# Side-chain changes in an antibody Fv directed at ribosomal protein bS18

The target is bS18, a protein of the bacterial small ribosomal subunit: MMNSKKRQKLIRPVPRNCLFCNTKSEPDYKDVGILQKYVTERGKLLGRGRTGMCCKHQRRLARSVKHARHVALLPFVIRA

The starting binder is an antibody Fv, numbered sequentially along each chain: VH: QVQLQESGPGLVKPSETLSLTCTVSGYNKIGKPNINWIRQPFGKGLEWMGYIFDDGDAKFNPSLKNRVTISRDTSKNQFSLKLSSVTAADTAVYYCARHRKRLGLDYWGQGTTVTVSS VL: DIQMTQSPSSLSASVGDRVTITCRASQDIINILNWYQQKPGKAPKLLIYYDDYLHSGVPSRFSGSGSGTDYTFTISSLQPEDIATYFCQQIGYRPFTFGGGTKLEIK

This is the structural model for those sequences.
Amino acid sequence: MMNSKKRQKLIRPVPRNCLFCNTKSEPDYKDVGILQKYVTERGKLLGRGRTGMCCKHQRRLARSVKHARHVALLPFVIRA
Amino acid sequence: QVQLQESGPGLVKPSETLSLTCTVSGYNKIGKPNINWIRQPFGKGLEWMGYIFDDGDAKFNPSLKNRVTISRDTSKNQFSLKLSSVTAADTAVYYCARHRKRLGLDYWGQGTTVTVSS
Amino acid sequence: DIQMTQSPSSLSASVGDRVTITCRASQDIINILNWYQQKPGKAPKLLIYYDDYLHSGVPSRFSGSGSGTDYTFTISSLQPEDIATYFCQQIGYRPFTFGGGTKLEIK
């Protein structure tokens, strides 16, 4: 059924090798070591294309990074 | 303090099934252990064989998928490895090891040597 | 599978030397890489996780760095007790592959 209309709507598949699924763990705002791997030098959270995370864990990662910022464990996004 | 101990026969004949047990002590009420099985042929590198979570969910190295089974005895904090149809290439030291939340293999058993020989 | 290419396969150095071991991944592993020390007849011991995070109780002379596909493990001043084989491991993608190991000896 994928053959009736040719639109350029397909995008590159997101890699499906989520660290948190693989380890049955969850993002934790206190775990600065892992959270730091998912933010850029300027403090911006990496997108799913880079992280390979499932949708659920990407959202939880974002919440954990936001929480870590508010308790001063991680910096907010740096703007030049 | 978490301790892991591998046990099982040290000698297995070709074509038979290698069967090992990992016993976890000193810890099962703090976090849910994810038990990995890793093997190391003598003088060689390490190979991840698979893991099992406390809830019984297991994943295996694709290179071993059809030969390996990992299971848990929910009543005894014991984890089993079975490797079927063994050959001399399966001679190795076998380890069980645990991930912690910070995601390294931070607790290892002492290892048990299994030799596959006629 | 992500192939981890570790080099050198063996290394001799003098006490006090700076020692460097490398691992190259066949694709980006986003710094989700561990380093282990294995002494003869013993199980591996976790030294470094997430590329550069020192495990509890590990001396500060051990360090890691890197990004993307290229990762480096360093001993800043080699000690006699550091004789061992060292392995890297990626744990971002199943199967969780190890490097081939580096046997470190003292001259």
């Amino acid at each position: 059924m994928m053959n009736s209309k040719k639109r350029q709507k397909l995008i590159r598949p997101v890699p499906r090798n989520c660290l948190f699924c693989n380890t049955k763990s969850e993002p934790d705002y206190k775990d600065v070591g892992i959270l730091q791997k998912y933010v850029t030098e300027r403090g911006k959270l990496l997108g799913r294309g880079r992280t390979g995370m499932c949708c659920k864990h990407q959202r939880r990662l974002a919440r954990s990074v936001k929480h870590a910022r508010h308790v001063a464990l991680l910096p907010f996004v740096i703007r030049a | 303090q978490v301790q892991l101990q591998e046990s099982g026969p040290g000698l297995v004949k070709p074509s038979e099934t290698l069967s090992l047990t990992c016993t976890v002590s000193g810890y099962n009420k703090i976090g849910k252990p994810n038990i990995n099985w890793i093997r190391q042929p003598f003088g060689k590198g390490l190979e991840w064989m698979g893991y099992i979570f406390d809830d019984g969910d297991a994943k295996f190295n694709p290179s071993l998928k059809n030969r390996v089974t990992i299971s848990r005895d929910t009543s005894k904090n014991q984890f089993s490895l079975k490797l079927s149809s063994v050959t001399a290439a399966d001679t190795a030291v076998y380890y069980c090891a645990r991930h912690r939340k910070r995601l390294g293999l931070d607790y290892w058993g002492q290892g048990t040597t299994v030799t596959v020989s006629s | 599978d992500i192939q981890m290419t570790q080099s050198p396969s063996s290394l001799s150095a003098s006490v006090g030397d700076r020692v460097t071991i490398t691992c190259r991944a066949s694709q980006d592993i986003i710094n989700i890489l561990n380093w282990y020390q294995q002494k003869p007849g013993k199980a591996p011991k976790l030294l470094i996780y997430y590329d550069d995070y020192l495990h509890s109780g590990v001396p500060s002379r051990f360090s890691g760095s890197g990004s993307g596909t290229d990762y480096t493990f360093t001993i800043s001043s080699l000690q006699p007790e550091d004789i061992a084989t060292y392995f890297c491991q990626q744990i971002g993608y199943r199967p969780f592959t190890f490097g081939g190991g580096t046997k470190l000896e003292i001259k």

The target site combines helical residues (L19, C21–T23, V32–I34, Q36–Y38, R50 and T51) with loop residues (V14, P15, N17, K24, D31 and L46), presenting charged, polar and nonpolar groups. All structures and effects described here come from computation, and none has been checked by experiment. Each variant is compared with the parent, the best design up to that point. The starting Fv has no reliably modeled position on the target.

## Heavy-chain F53->Q

The F53->Q variant, altered in CDR-H2, is predicted to bind less tightly than the parent. An aromatic ring gives way to a flexible, polar amide. Lost nonpolar surface may matter, but neither complex is defined well enough to show it. F53 stays.

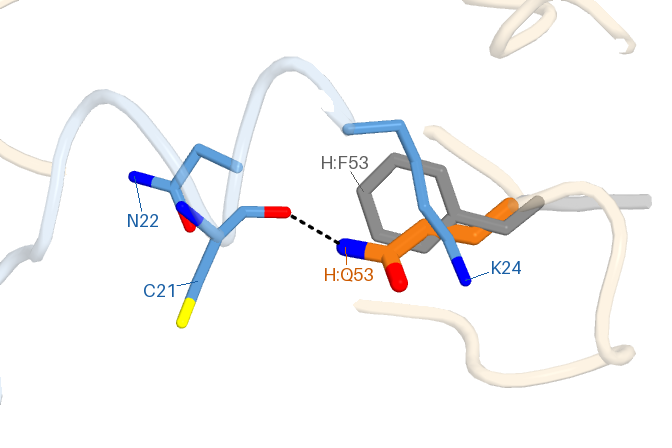
Heavy-chain F53->Q (old side chain gray, new orange) with target C21, N22 and K24 (blue), the old binder laid onto the new pose. These views use one predicted model apiece and draw its polar contacts as dashes; a bond that most other predictions lack is treated as absent in the text.

## Heavy-chain Y51->S

Predicted affinity for Y51->S, also in CDR-H2, is about the same as the parent's. Serine keeps a hydroxyl but lacks the ring and reach of tyrosine. With the binding geometry uncertain, this tolerance has no structural explanation, and the change is not adopted.

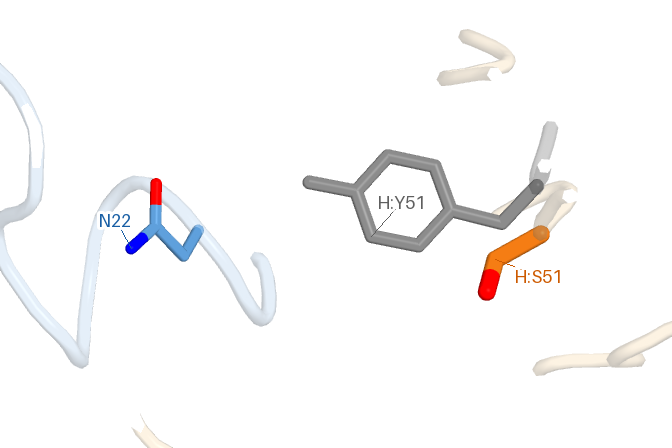
Heavy-chain Y51->S with target N22.

## Heavy-chain L103->P

When L103->P is modeled in CDR-H3, the complex is essentially unaffected. Proline shortens the side chain and restricts the backbone, but no dependable contacts can be assigned before or after. The parent keeps leucine.

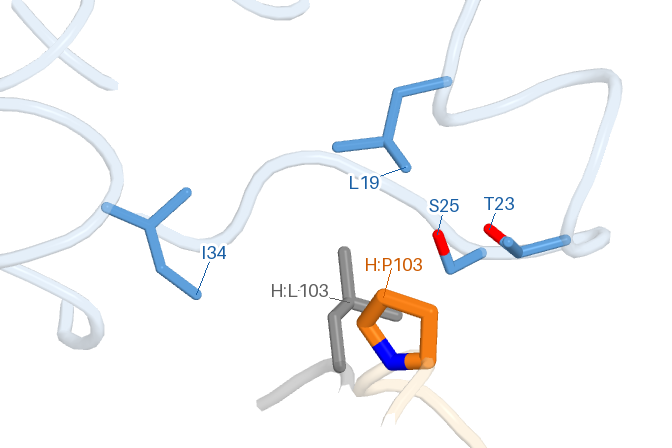
Heavy-chain L103->P with target L19, T23, S25 and I34.

## Heavy-chain D55->E

Introducing D55->E into CDR-H2 weakens predicted binding. The charge is conserved, so the extra length or flexibility of glutamate may be responsible, although the Fv's placement remains too uncertain to tell. D55 is retained.

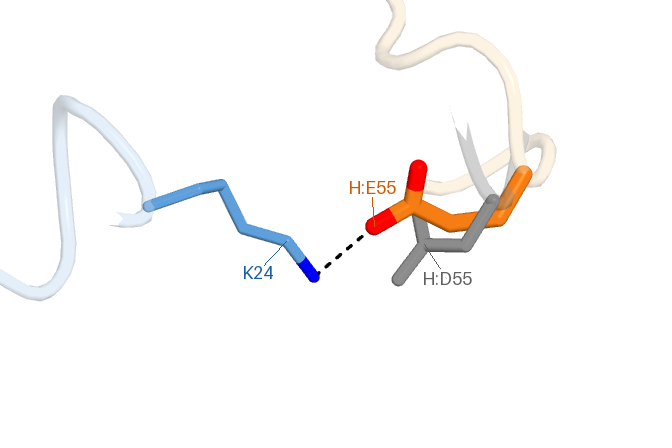
Heavy-chain D55->E with target K24.

## Light-chain I32->F

The I32->F change in CDR-L1 is expected to leave the Fv less able to bind. Both residues are hydrophobic, which suggests a problem of size or shape, but there is no trustworthy pose in which to check. I32 stays.

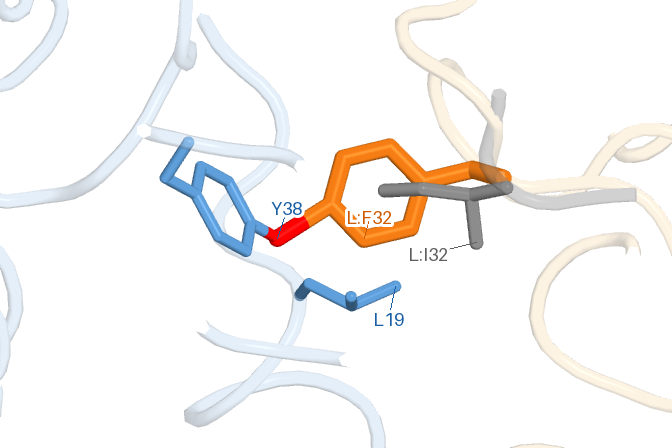
Light-chain I32->F with target L19 and Y38.

## Heavy-chain D57->Y

The D57->Y variant is computed to form a looser complex than the parent. CDR-H2 loses a negative charge and gains a bulky ring. Either could be costly against this basic target, and the unsettled models cannot separate the two. The change is discarded.

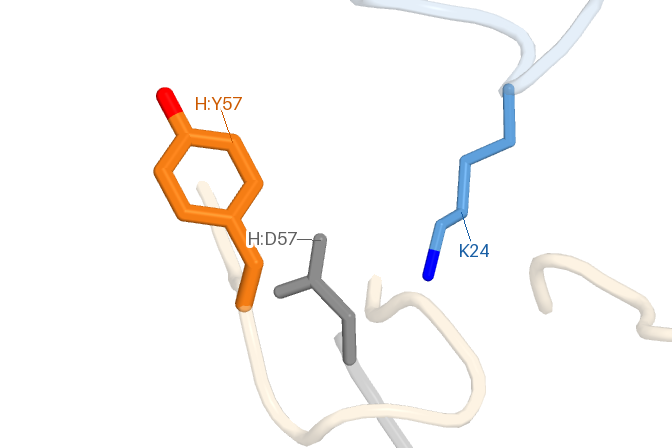
Heavy-chain D57->Y with target K24.

## Light-chain Y93->S

Predicted affinity improves with Y93->S in CDR-L3. The Fv now takes up a defined position, with S93 hydrogen-bonded to target N17. A plausible reading is that the small residue lets the loop approach closely and offer its hydroxyl to the asparagine, whereas tyrosine is too large. This variant becomes the parent.

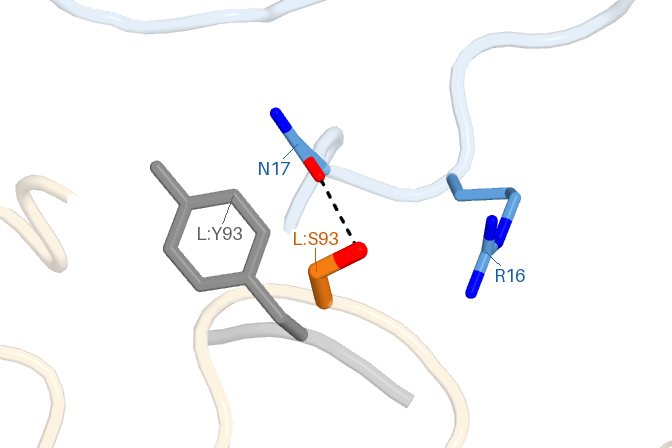
Light-chain Y93->S with target R16 and N17.

## Light-chain P95->Q

Modeling P95->Q in CDR-L3 destabilizes the complex. Proline only grazes target R16, and glutamine finds no lasting partner. Nearby, the hydrogen bonds from light-chain S93 to target N17 and light-chain R94 to target N22 disappear, although the S93 backbone gains one to N22. Heavy-chain D55 also stops resting against target K24. Proline probably serves by holding the loop in shape for its neighbors, and it is kept.

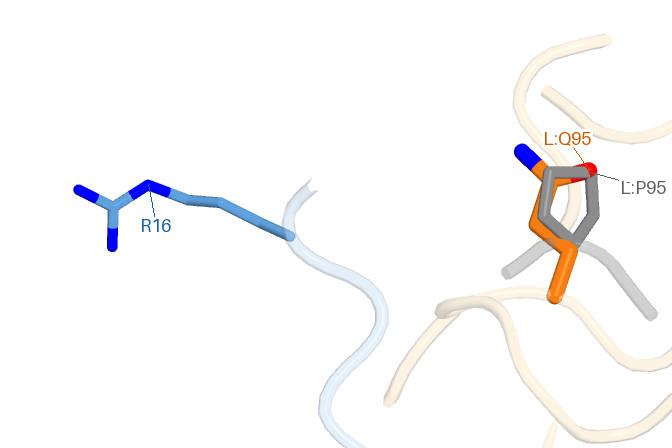
Light-chain P95->Q with target R16.

## Light-chain S93->W

With S93->W in the parent, predicted binding is greatly weakened. The serine's hydrogen bond to target N17 goes, and the Fv no longer docks in a well-defined way. Both tyrosine and tryptophan fare worse than serine here, supporting the inference that there is little room for a ring. S93 stays.

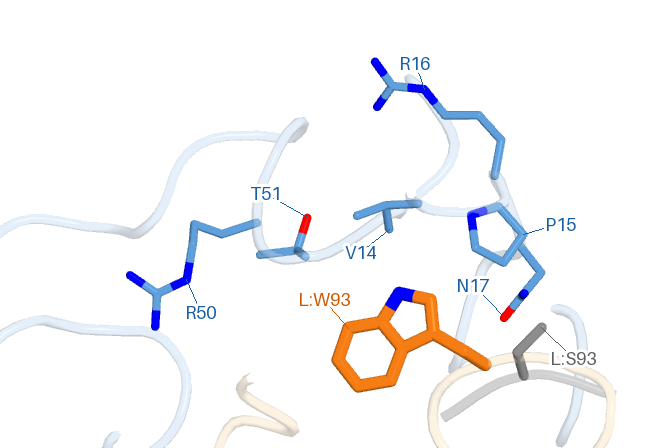
Light-chain S93->W with target V14, P15, R16, N17, R50 and T51.

## Heavy-chain F53->R

The F53->R change is expected to leave the Fv far less able to bind. In the current parent, phenylalanine lies against target T23 and K24; with arginine, the placement of the whole Fv becomes uncertain. Taken with the glutamine variant, this suggests that the threonine methyl and the lysine's carbon chain prefer a nonpolar partner. Arginine may also be repelled by K24. F53 is retained.

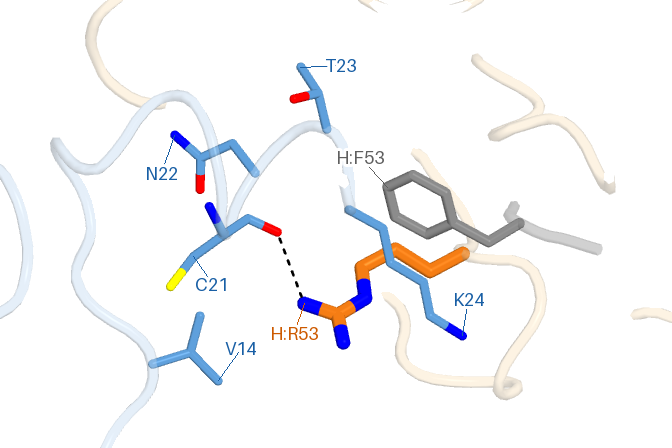
Heavy-chain F53->R with target V14, C21, N22, T23 and K24.

## Light-chain I30->R

The I30->R variant, altered in CDR-L1, is predicted to bind about as tightly as the parent. Isoleucine nestles against target Y38, L46 and T51. Arginine instead touches T51 and G52 and hydrogen-bonds to the backbone of N17 and T51. Light-chain Y50 also gains contact with target K37 and a hydrogen bond to target Y38. The new interactions apparently just offset the lost hydrophobic packing, and the parent keeps I30.

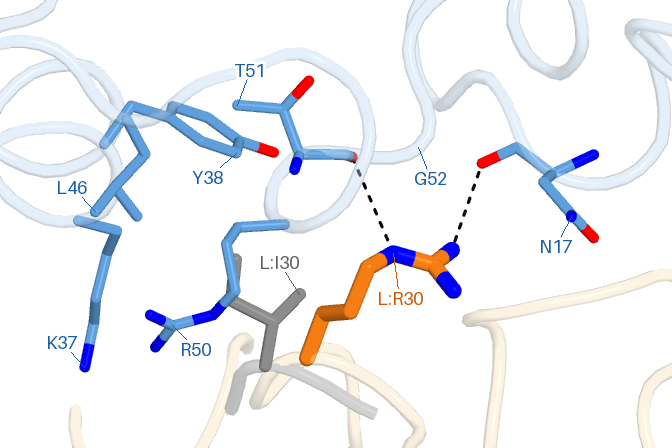
Light-chain I30->R with target N17, K37, Y38, L46, R50, T51 and G52.

## Light-chain Y53->H

Computed affinity is compromised by Y53->H in CDR-L2. Both rings lie against target G33, where the absence of a side chain exposes the helix backbone. The smaller, more polar histidine may cover this surface less well. Heavy-chain D55 also loses its packing against target K24, a distant effect that the local contacts do not explain. Y53 stays.

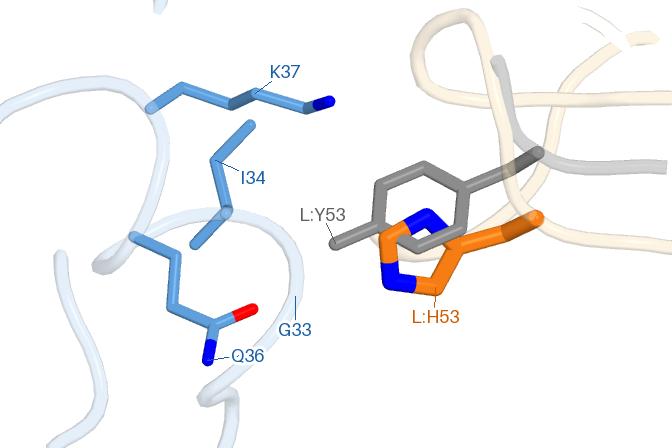
Light-chain Y53->H with target G33, I34, Q36 and K37.

## Light-chain N31->F

When N31->F is modeled in CDR-L1, the complex is strongly stabilized. Asparagine rests against target K37, whereas F31 hydrogen-bonds to that lysine through its backbone, and the Fv shifts on the target. Light-chain Y50 gives up its backbone hydrogen bond to K37, but now hydrogen-bonds to target D31 and lies against both D31 and G33. The salt bridge from light-chain D52 to K37 is lost, as is the packing of heavy-chain D55 against target K24.

A backbone hydrogen bond does not require an aromatic ring, so the benefit probably arises indirectly, from a better seating of CDR-L1 and CDR-L2. This variant becomes the parent.

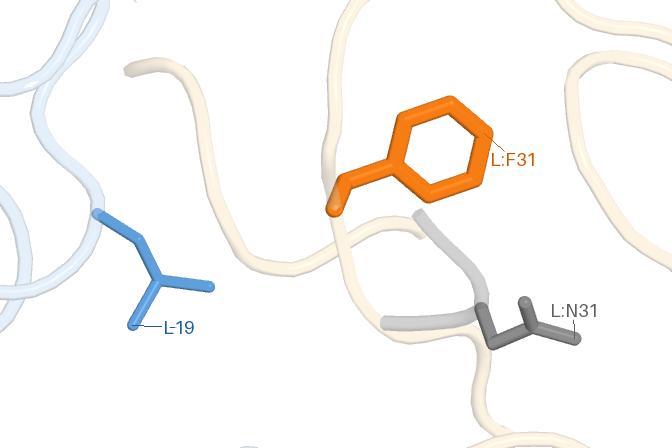
Light-chain N31->F with target L19, the old binder laid onto the new pose.

## Light-chain D51->S

Introducing D51->S into CDR-L2 sharply weakens predicted binding. Aspartate sits against target K37 and forms a salt bridge with it, while neutral serine only brushes it. The Fv moves, losing the F31 backbone hydrogen bond to K37 and the Y50 contacts with target D31. In exchange, light-chain F31 leans on K37, the Y50 backbone hydrogen-bonds to it, and light-chain I32 meets target L19. These gains seem a poor substitute for the charge pair, and D51 is kept.

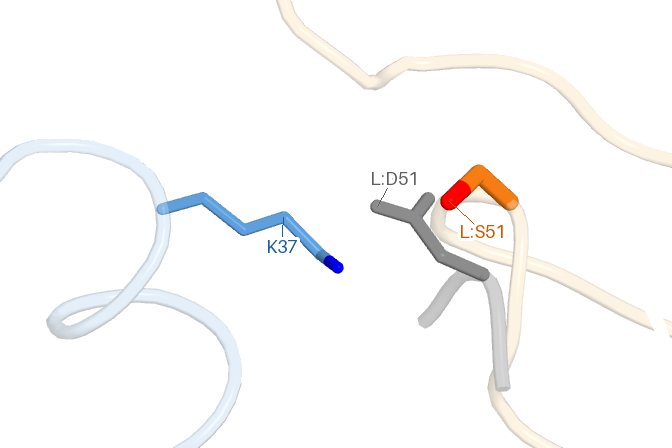
Light-chain D51->S with target K37.

## Light-chain Y53->L

The Y53->L change is expected to leave the Fv less able to bind. Leucine does not maintain tyrosine's contact with target G33 or find another. Light-chain D51 also loses its packing against target K37, and the light-chain G92 backbone its hydrogen bond to target N17. Since histidine also falls short, the broad, flat face of tyrosine seems to matter more than either a ring or hydrophobicity alone. Y53 is retained.

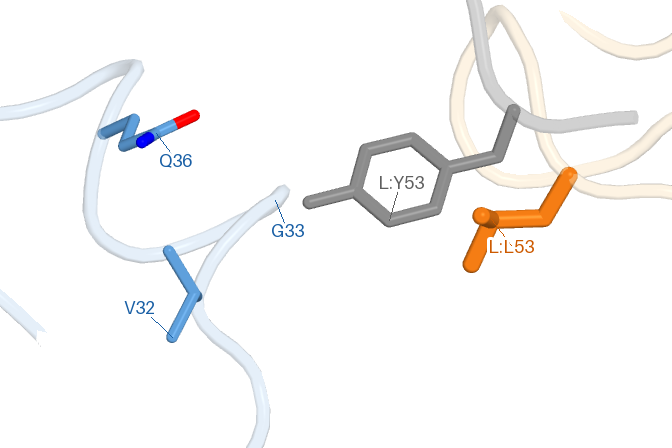
Light-chain Y53->L with target V32, G33 and Q36.

## Light-chain D51->T

The D51->T variant is predicted to bind much less tightly than the parent. Threonine makes no persistent target contact, so the salt bridge and packing with K37 vanish. As with serine, light-chain F31 trades its backbone hydrogen bond to K37 for packing, and light-chain Y50 lets go of target D31. Heavy-chain L103 and light-chain I32 reach target L19 without making up the loss. Two neutral residues with similar consequences point to the negative charge as the key feature, and D51 stays.

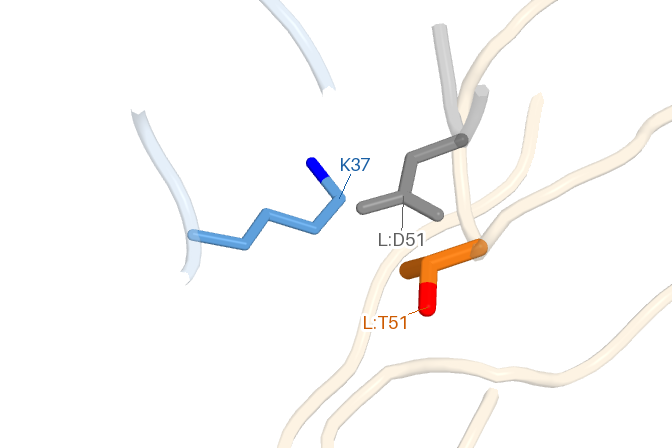
Light-chain D51->T with target K37.

## The resulting design

The best design carries light-chain Y93->S and N31->F. It is predicted to bind far better than the starting Fv, with moderate confidence in the modeled interface.

Its sequence is: VH: QVQLQESGPGLVKPSETLSLTCTVSGYNKIGKPNINWIRQPFGKGLEWMGYIFDDGDAKFNPSLKNRVTISRDTSKNQFSLKLSSVTAADTAVYYCARHRKRLGLDYWGQGTTVTVSS VL: DIQMTQSPSSLSASVGDRVTITCRASQDIIFILNWYQQKPGKAPKLLIYYDDYLHSGVPSRFSGSGSGTDYTFTISSLQPEDIATYFCQQIGSRPFTFGGGTKLEIK

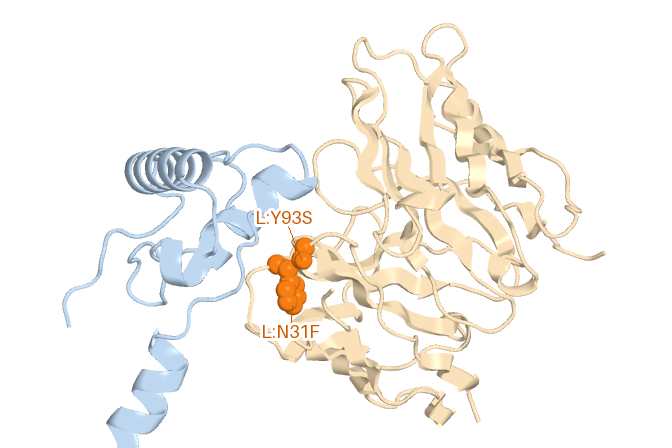
The whole final complex, with the target pale blue, the binder pale orange and the side chains that differ from the start as orange spheres.

## What bS18 asks of a binder

The predictions favor a light chain organized around target K37, with an acidic side chain at D51 and hydrogen bonds from the F31 backbone and framework Y71. Phenylalanine is preferred to asparagine at position 31. Flat tyrosines at light-chain 50 and 53 cover target G33, and Y50 also reaches D31 and I34. Light-chain I30 meets target Y38 and T51, though arginine served about equally in an earlier parent.

Target N17 and N22 call for closely placed hydrogen-bonding partners, supplied by the light-chain G92 backbone, a small polar S93 and R94, with P95 probably maintaining the loop's shape.

On the heavy chain, the models favor nonpolar F53 against target T23 and K24, flanked by aspartates at 55 and 57 that form salt bridges with K24. Further salt bridges, whose importance is untested, join heavy-chain R102 to target D31 and light-chain D28 to target R50. Heavy-chain Y51 and L103 also touch the target, but their tolerance of change was seen only before the pose was defined.

The predictions argue most strongly against a neutral residue at light-chain 51, a large ring at light-chain 93 and a positive charge at heavy-chain 53. They also discourage replacing light-chain Y53 or P95 and, on less certain structural grounds, enlarging light-chain I32 or altering heavy-chain D55 and D57.